Biochemist: The target is trypsin inhibitor ClTI-1-like, from Galeoidea.

Target sequence: MGTVRTAPNYSSDEEPDCDDFPDLPVCPMFTKRVCGTDGMTYINRCNLCLYNWLNSAKVKIRYNGFCTKTRGEDEFY

Starting antibody Fv, with the heavy chain (HC) and light chain (LC) each numbered sequentially: VH: DVQLVESGGGLVQPGGSRKLSCSASGFTDNLVTMHWVRQAPEKGLEWVAYISRSGKKKYYADTVKGRFTISRDDPKNTLFLQMTSLRSEDTAMYYCVRAGETLTGELLVFWGQGTTLTVSS VL: DIVMTQATSSVPVTPGESVSISCRSSKSVLHEYYGIRLYWFLQRPGQSPQLLIYRASNRASGVPDRFSGSGSGTAFTLTISRLEAEDVGVYYCMQDLEFPYTFGAGTKLELK

Predicted starting complex, target first:
Amino acid sequence: MGTVRTAPNYSSDEEPDCDDFPDLPVCPMFTKRVCGTDGMTYINRCNLCLYNWLNSAKVKIRYNGFCTKTRGEDEFY
Amino acid sequence: DVQLVESGGGLVQPGGSRKLSCSASGFTDNLVTMHWVRQAPEKGLEWVAYISRSGKKKYYADTVKGRFTISRDDPKNTLFLQMTSLRSEDTAMYYCVRAGETLTGELLVFWGQGTTLTVSS
Amino acid sequence: DIVMTQATSSVPVTPGESVSISCRSSKSVLHEYYGIRLYWFLQRPGQSPQLLIYRASNRASGVPDRFSGSGSGTAFTLTISRLEAEDVGVYYCMQDLEFPYTFGAGTKLELK
């Protein structure tokens, strides 16, 4: 069993659908964490959308929940 | 000095078609929702259509659904309302409305001056 | 559709008095995470509407502090203290909790 480096699965990355947040940059105060394609954990999807807007970034959702610490930095673990 | 200017109104026969335009100027970004709101003579306000920031989500009042199409062209800072199968009940002043929040949570809503559509034989 | 009801269509007013305008919604306009989705607009004679109050109680930019909004659930009030002649016009409440967005029929303030 060889160790395969965890590469991003771009075909499974989800667009954040920021149109769902009509009051952006104001975000709702609920917690439903998502892991971004940038390796960062966002408190909810709206906050990922806010990050993209503030930074002119194109972060997508890799999966729901916390980012696993080792997956974003696989090269070093 | 921001401005919204509607155009394309005028006299149209029932069953006809018309495309309204709204030109935006002086705004620094397009992270906003855009709307059409109409007001029949001597009547109140009626929301007509909504388009999301990305342009992907569009919603309409039941009175216009299937006949009107909202669209936006952000490179040209222009909002459109394509109207078909016009009825006398569509006679109104049509307002372009731009809504967005500042980073501090202040809601900013701008209305144009309106353009008048008259649907009459 | 959420029906917005402004029971009073016209109120004769005198500058300097305090005036309250009521609005009722056919269901709660409270969003679980965004709060109350209730707005007040003023349309002065010959002008386009302008936003006065957003999310029930927040004054829009440039709106004098004599305007205040209150209420919750399905019942809302716009209060104008020390009314000025420029405050005449038609006041509309509106909800944006769900599509279609809907306005009340308006309450006209006019000088006696």

Structural biologist: Every structure and outcome here comes from a prediction model, with no binding measured.

Biochemist: What happens with LC Arg55 to Glu? The arginine only grazes target Asp23.

Structural biologist: Predicted affinity is lower. The model cannot place this variant with confidence, so its contacts are uncertain, but a carboxylate near Asp23 would probably be repelled.

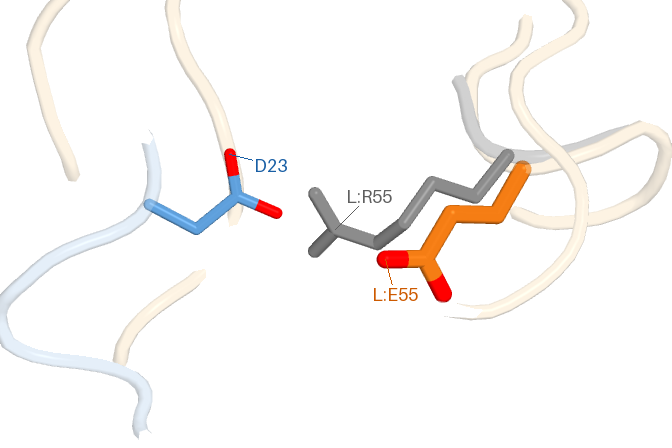
LC Arg55 to Glu, overlaid on the starting pose near target Asp23, with the old side chain gray, the new one orange and target residues blue. Dashes in these pictures mark polar contacts in a single prediction; a bond that most other predictions lack is treated as absent in the text.

Biochemist: What about HC Leu31 to Trp with HC Thr102 to Pro? The leucine rests on target Trp53, and the threonine brushes target Pro25.

Structural biologist: The pair is predicted to be tolerated, with no real gain. The larger ring reaches target Cys18 and Leu24 as well as Trp53, while the proline still only brushes Pro25. Contacts lost by HC Arg53 and Glu101 may offset the added packing. The starting design stays.

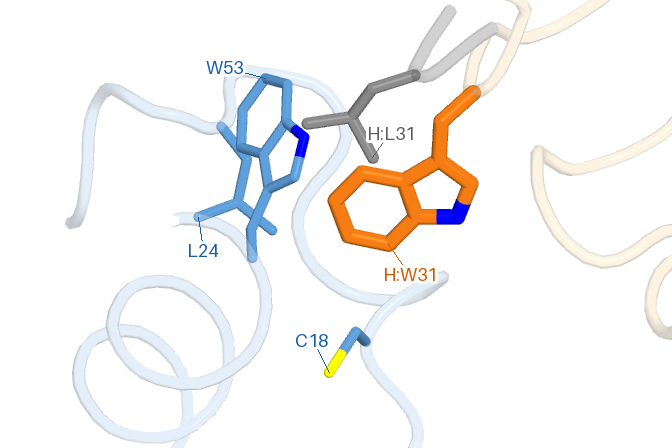
HC Leu31 to Trp, with target Cys18, Leu24 and Trp53.

Biochemist: And HC Asp29 to Asn with HC Glu101 to Tyr? Asp29 has no lasting contact, and Glu101 lies against target Asp23.

Structural biologist: Predicted binding is much stronger, making this the running best. Tyr101 packs against target Asp23 and Val26, while Asn29 makes no consistent contact. Replacing a repulsive charge with a packing ring is a plausible explanation, but both mutations remove negative charge facing an acidic target, and neither is tested alone.

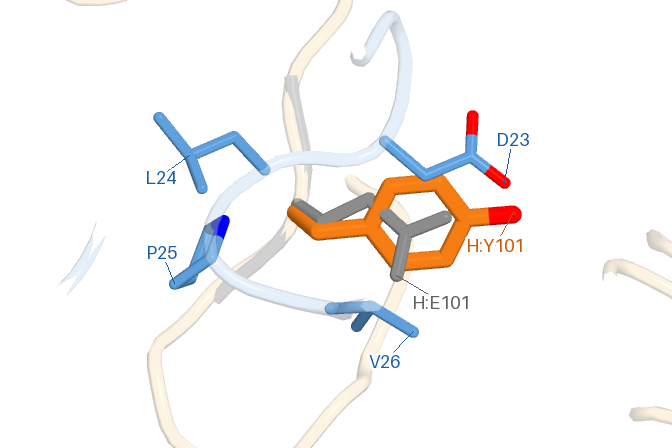
HC Glu101 to Tyr, with target Asp23, Leu24, Pro25 and Val26.

Biochemist: On that background, how does HC Ser54 to Tyr fare? The serine hydrogen-bonds to target Asp19 through both side chain and backbone.

Structural biologist: It is predicted to be advantageous and is carried forward. The ring lies against target Cys18 and Asp19, and the backbone bond survives. The backbones of HC Arg53, Gly55 and Lys56 now bond to Asp19 too, although Arg53 loses several bonds to the target backbone. The tyrosine may help CDR-H2 settle around that carboxylate.

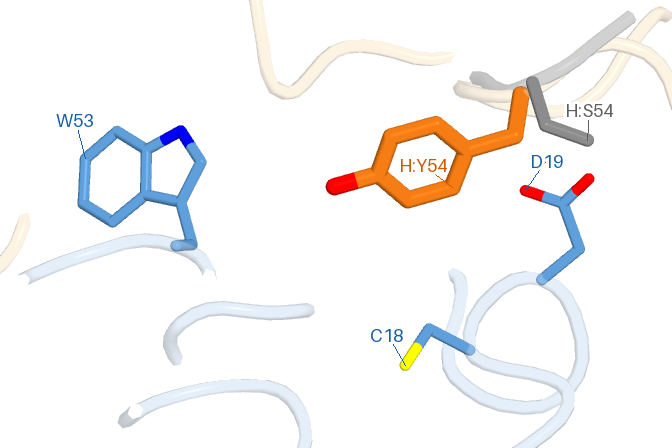
HC Ser54 to Tyr, with target Cys18, Asp19 and Trp53.

Biochemist: Next is HC Arg53 to His. The arginine now holds target Asp19 through its backbone only.

Structural biologist: Predicted affinity is higher, so this becomes the running best. Histidine keeps that bond, packs against target Pro22 and hydrogen-bonds to the backbone of target Leu24. LC Tyr34 also reaches Pro22. A compact polar ring seems to fit this loop better than a long, flexible side chain.

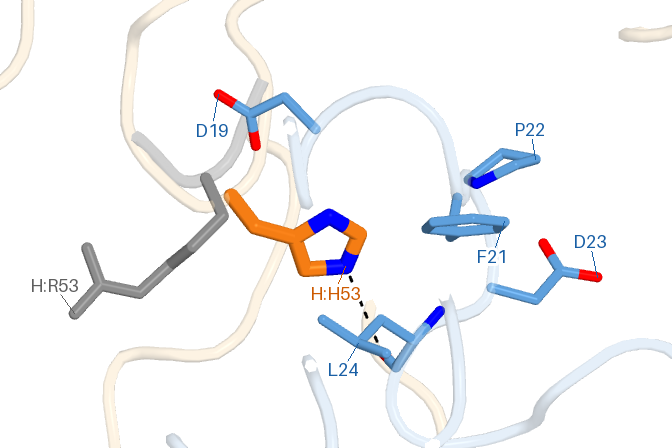
HC Arg53 to His, with target Asp19, Phe21, Pro22, Asp23 and Leu24.

Biochemist: LC Tyr33 sits against target Pro28 and Phe30. What does Tyr33 to Asp do?

Structural biologist: Predicted binding is about the same, and tyrosine stays. Aspartate touches the same two residues, suggesting that the aromatic ring is dispensable here.

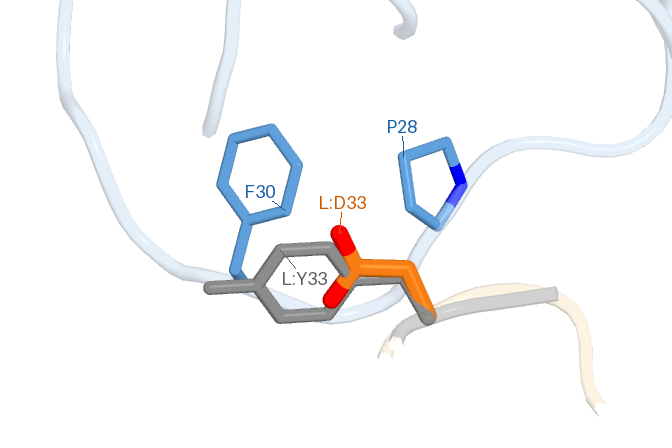
LC Tyr33 to Asp, with target Pro28 and Phe30.

Biochemist: Suppose HC His53 to Trp comes with HC Tyr54 to Ser. Both old residues bond to target Asp19; the histidine also contacts target Pro22 and Leu24, and the tyrosine target Cys18.

Structural biologist: Predicted affinity is far lower. The tryptophan packs only against Cys18. Serine bonds to Asp19, but the backbone bonds from HC positions 53, 55 and 56 disappear. The hold on Asp19 probably loosens, and either mutation could contribute.

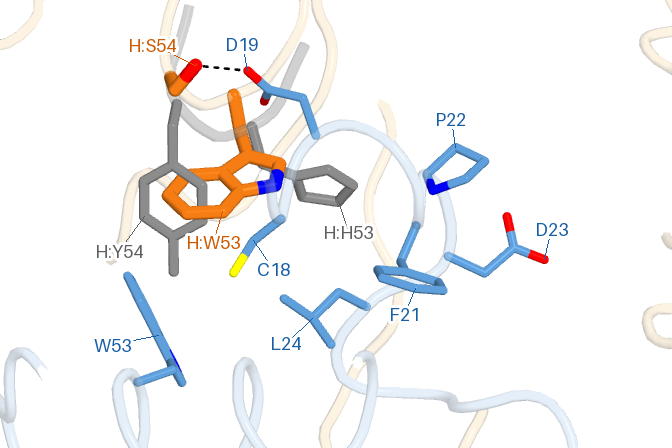
HC His53 to Trp and Tyr54 to Ser, with target Cys18, Asp19, Phe21 through Leu24, and Trp53.

Biochemist: How about HC Tyr54 to His with HC Gly105 to Leu? The tyrosine covers target Cys18 and Asp19, while the glycine hardly reaches target Val26.

Structural biologist: Together they are predicted to be very damaging. His54 bonds to Asp19 but leaves Cys18, and Leu105 packs against target Pro25 and Val26. HC His53 loses its Asp19 bond, and HC Asn29 and Leu31 lose packing. The binder may shift to accommodate the leucine, though the two effects cannot be separated.

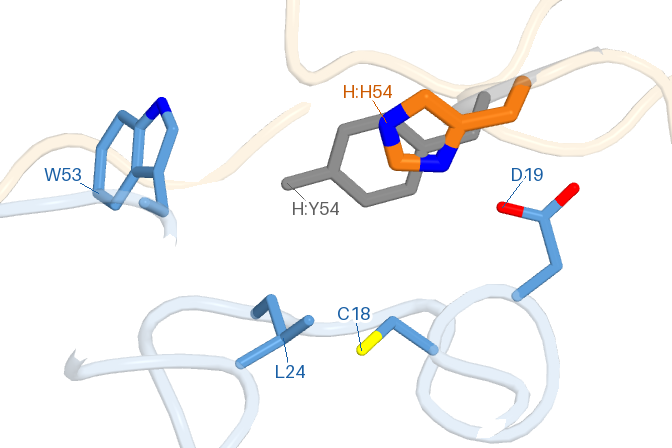
HC Tyr54 to His, with target Cys18, Asp19, Leu24 and Trp53.

Biochemist: And HC Tyr54 to Phe, which removes the hydroxyl from the ring on target Cys18 and Asp19?

Structural biologist: Predicted affinity hardly moves, so tyrosine remains. Phenylalanine keeps those contacts and adds target Leu24. The hydroxyl appears unnecessary.

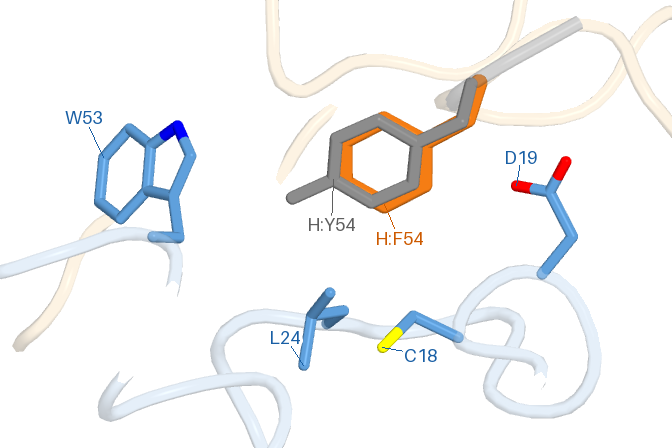
HC Tyr54 to Phe, with target Cys18, Asp19, Leu24 and Trp53.

Biochemist: What if HC Tyr54 to Phe is paired with HC Gly55 to Ser? The glycine's backbone bonds to target Asp19.

Structural biologist: This is predicted to be tolerated, without displacing the running best. Phe54 now also touches target Trp53. Ser55 preserves the Asp19 bond, as one might expect when the backbone supplies it.

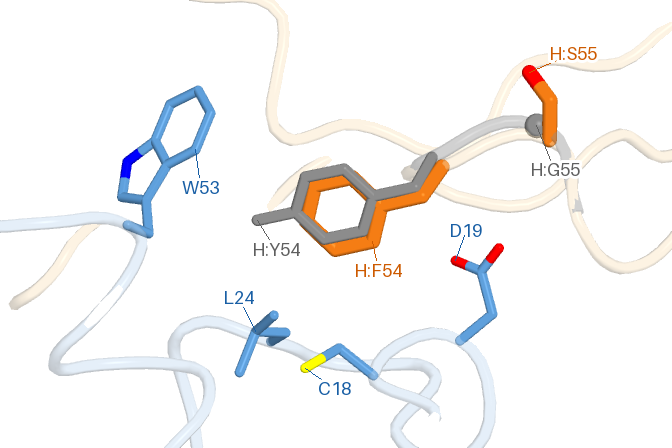
HC Tyr54 to Phe and Gly55 to Ser, with target Cys18, Asp19, Leu24 and Trp53.

Biochemist: What about HC Tyr54 to Ser alone, taking the ring off target Cys18 and Asp19?

Structural biologist: Predicted binding is weaker. Serine regains its side-chain bond to Asp19, but HC Gly55 and Lys56 lose their backbone bonds to it, and HC His53 trades its target Leu24 bond for one to Pro22. This supports the idea that the ring helps position the whole loop.

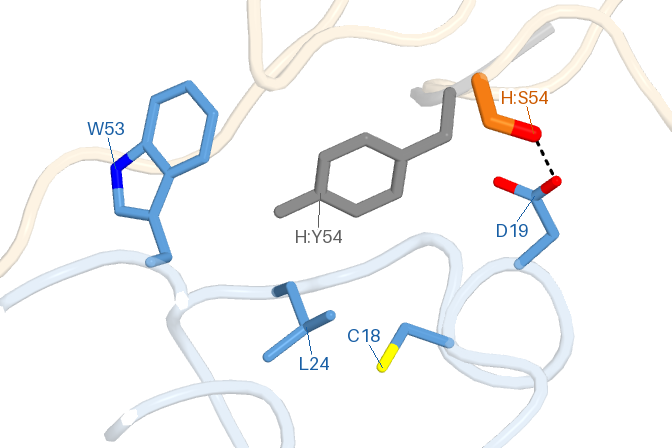
HC Tyr54 to Ser, with target Cys18, Asp19, Leu24 and Trp53.

Biochemist: Now take HC His53 to Trp with LC Arg55 to Ala. The histidine contacts target Asp19, Pro22 and Leu24, and in the running best the arginine forms a salt bridge with target Asp23.

Structural biologist: Predicted affinity is much lower. The tryptophan bonds to the backbone of target Cys18 and packs against target Cys18, Leu24 and Trp53, abandoning Asp19 and Pro22. Alanine makes no lasting contact. Both variants with this tryptophan do badly, so it may be too bulky, but each carries a second mutation.

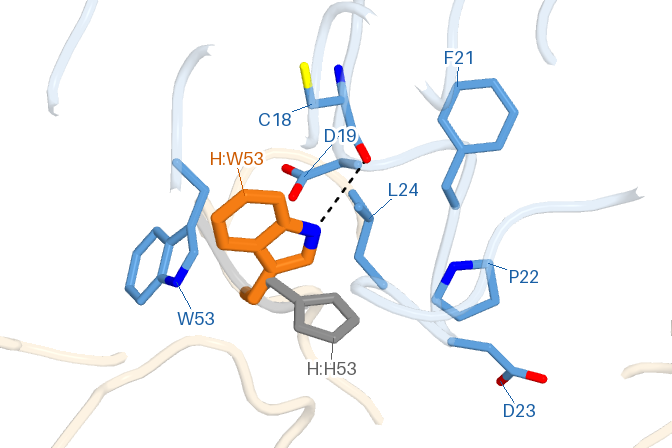
HC His53 to Trp, with target Cys18, Asp19, Phe21 through Leu24, and Trp53.

Biochemist: HC Leu31 now nestles among target Leu24, Pro25 and Trp53. What comes of Leu31 to Ile?

Structural biologist: It is predicted to be damaging. Isoleucine loses Pro25, HC Asn29 comes off target Trp53, and HC His53 loses its contacts with target Pro22 and Leu24. Branching closer to the backbone probably suits this patch less well, despite similar hydrophobicity.

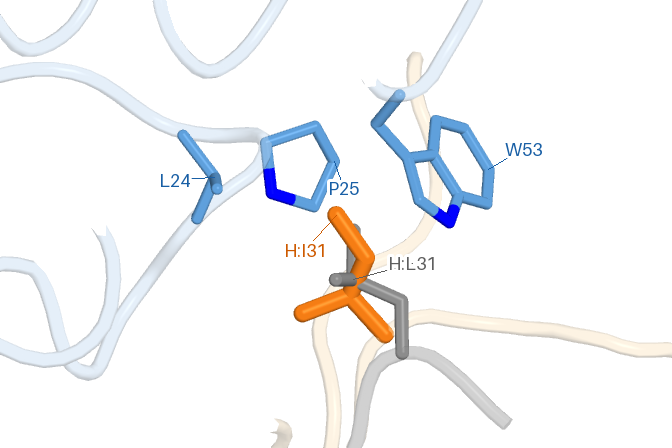
HC Leu31 to Ile, with target Leu24, Pro25 and Trp53.

Biochemist: And HC His53 to Phe? The histidine packs against target Pro22 and bonds to target Asp19 and the Leu24 backbone.

Structural biologist: Predicted binding is weaker. Phenylalanine keeps the backbone bond to Asp19 and packs against Pro22 and Leu24, but its ring cannot supply the hydrogen bond to Leu24. That polar contact seems to matter.

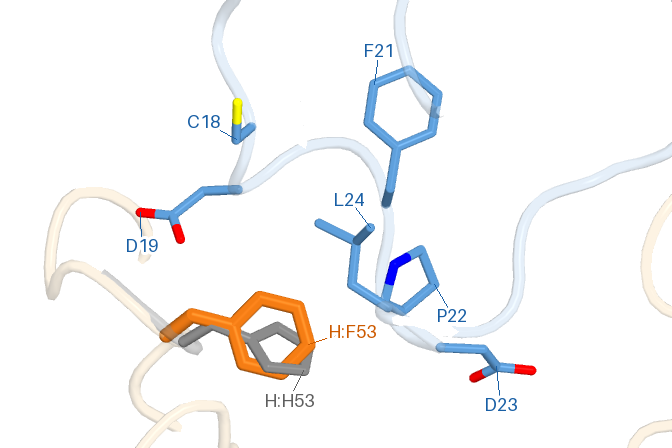
HC His53 to Phe, with target Cys18, Asp19 and Phe21 through Leu24.

Biochemist: HC Ser52 touches and hydrogen-bonds to target Asp19. What follows from Ser52 to Asp?

Structural biologist: Predicted affinity is far lower. Two carboxylates now sit close together, and HC His53 and Tyr54 lose their backbone bonds to Asp19. Repulsion likely disrupts the loop's hold.

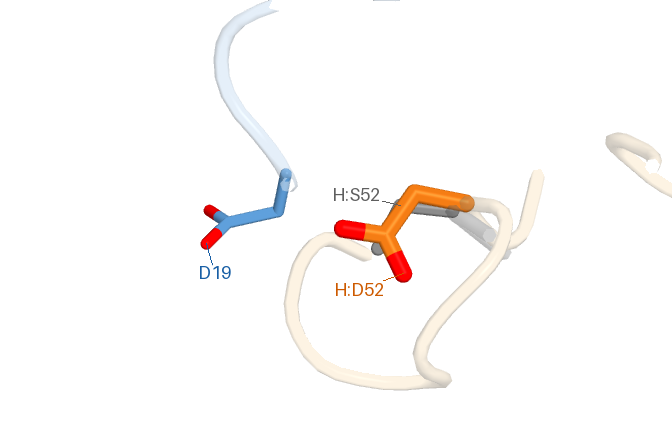
HC Ser52 to Asp, with target Asp19.

Biochemist: And HC Ser52 to Gln, at the same contact with target Asp19?

Structural biologist: The mutation is predicted to be highly damaging. Glutamine bonds to the backbones of target Asp19 and Phe21, and neighboring residues gain contacts, so the contacts alone do not explain the drop. The position may need serine's small size.

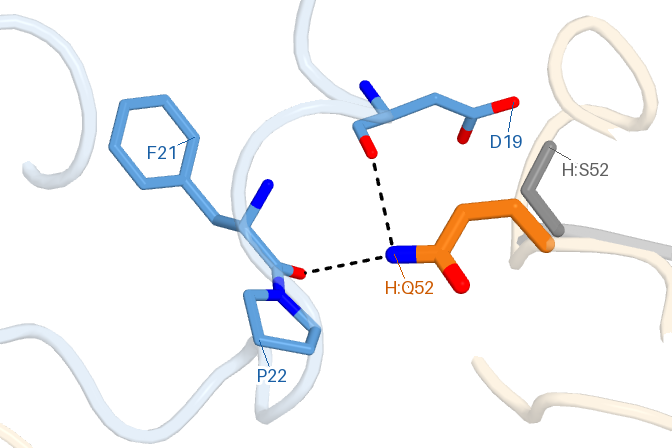
HC Ser52 to Gln, with target Asp19, Phe21 and Pro22.

Biochemist: What does LC Arg55 to Asn do, given the arginine's salt bridge with target Asp23?

Structural biologist: Predicted binding is essentially unchanged, and arginine stays. Asparagine makes no steady contact, so this bridge appears expendable. The earlier glutamate result therefore more likely reflects added negative charge than loss of the arginine.

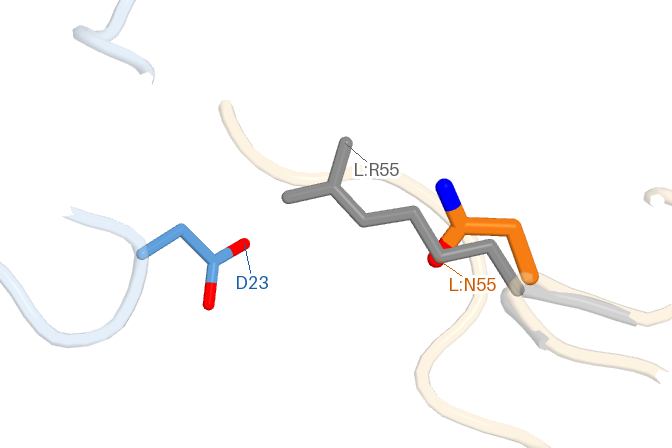
LC Arg55 to Asn, with target Asp23.

Biochemist: LC Arg37 also forms a salt bridge with target Asp23. How about Arg37 to Phe?

Structural biologist: Predicted binding is much weaker. Phenylalanine scarcely reaches Asp23, LC Tyr34 comes off target Pro22, and HC His53 switches backbone partners. Arg37 appears to be the main charge partner for Asp23, although the ring's shape could also hurt.

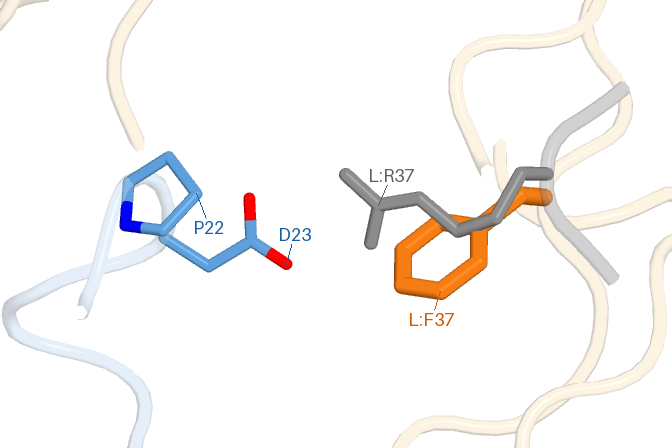
LC Arg37 to Phe, with target Pro22 and Asp23.

Biochemist: Which design is best overall?

Structural biologist: The one carrying Asp29 to Asn, Arg53 to His, Ser54 to Tyr and Glu101 to Tyr, all in the HC. Its predicted affinity is far higher than the starting design's, and its interface is modelled with confidence.

Final sequence: VH: DVQLVESGGGLVQPGGSRKLSCSASGFTNNLVTMHWVRQAPEKGLEWVAYISHYGKKKYYADTVKGRFTISRDDPKNTLFLQMTSLRSEDTAMYYCVRAGYTLTGELLVFWGQGTTLTVSS VL: DIVMTQATSSVPVTPGESVSISCRSSKSVLHEYYGIRLYWFLQRPGQSPQLLIYRASNRASGVPDRFSGSGSGTAFTLTISRLEAEDVGVYYCMQDLEFPYTFGAGTKLELK

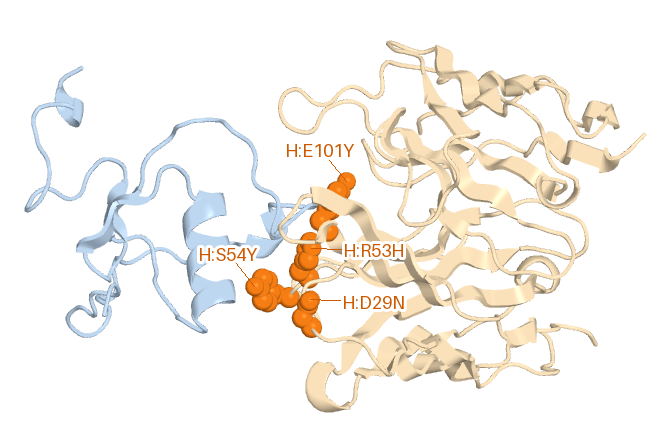
The final complex, with the target pale blue, the binder pale orange and side chains that differ from the start as orange spheres.

Biochemist: So what does this target want from a binder?

Structural biologist: The predictions favor cradling target Asp19 with a small hydroxyl at HC 52 and the backbone of HC 53 through 56, with HC Lys57 pairing with target Asp20. They favor histidine at HC 53 for packing and hydrogen bonding, and tyrosine or phenylalanine at HC 54. Target Asp23 is best met by LC Arg37, probably with an uncharged residue such as tyrosine at HC 101.

The hydrophobic patch around target Pro25 and Trp53 suits leucine at HC 31 and is also covered by HC Leu103, which is never varied. LC 33, LC 55 and HC 55 allow some substitution.

The predictions disfavor acidic residues beside target Asp19 or Asp23, a longer side chain at HC 52, isoleucine at HC 31, serine at HC 54, and phenylalanine or probably tryptophan at HC 53.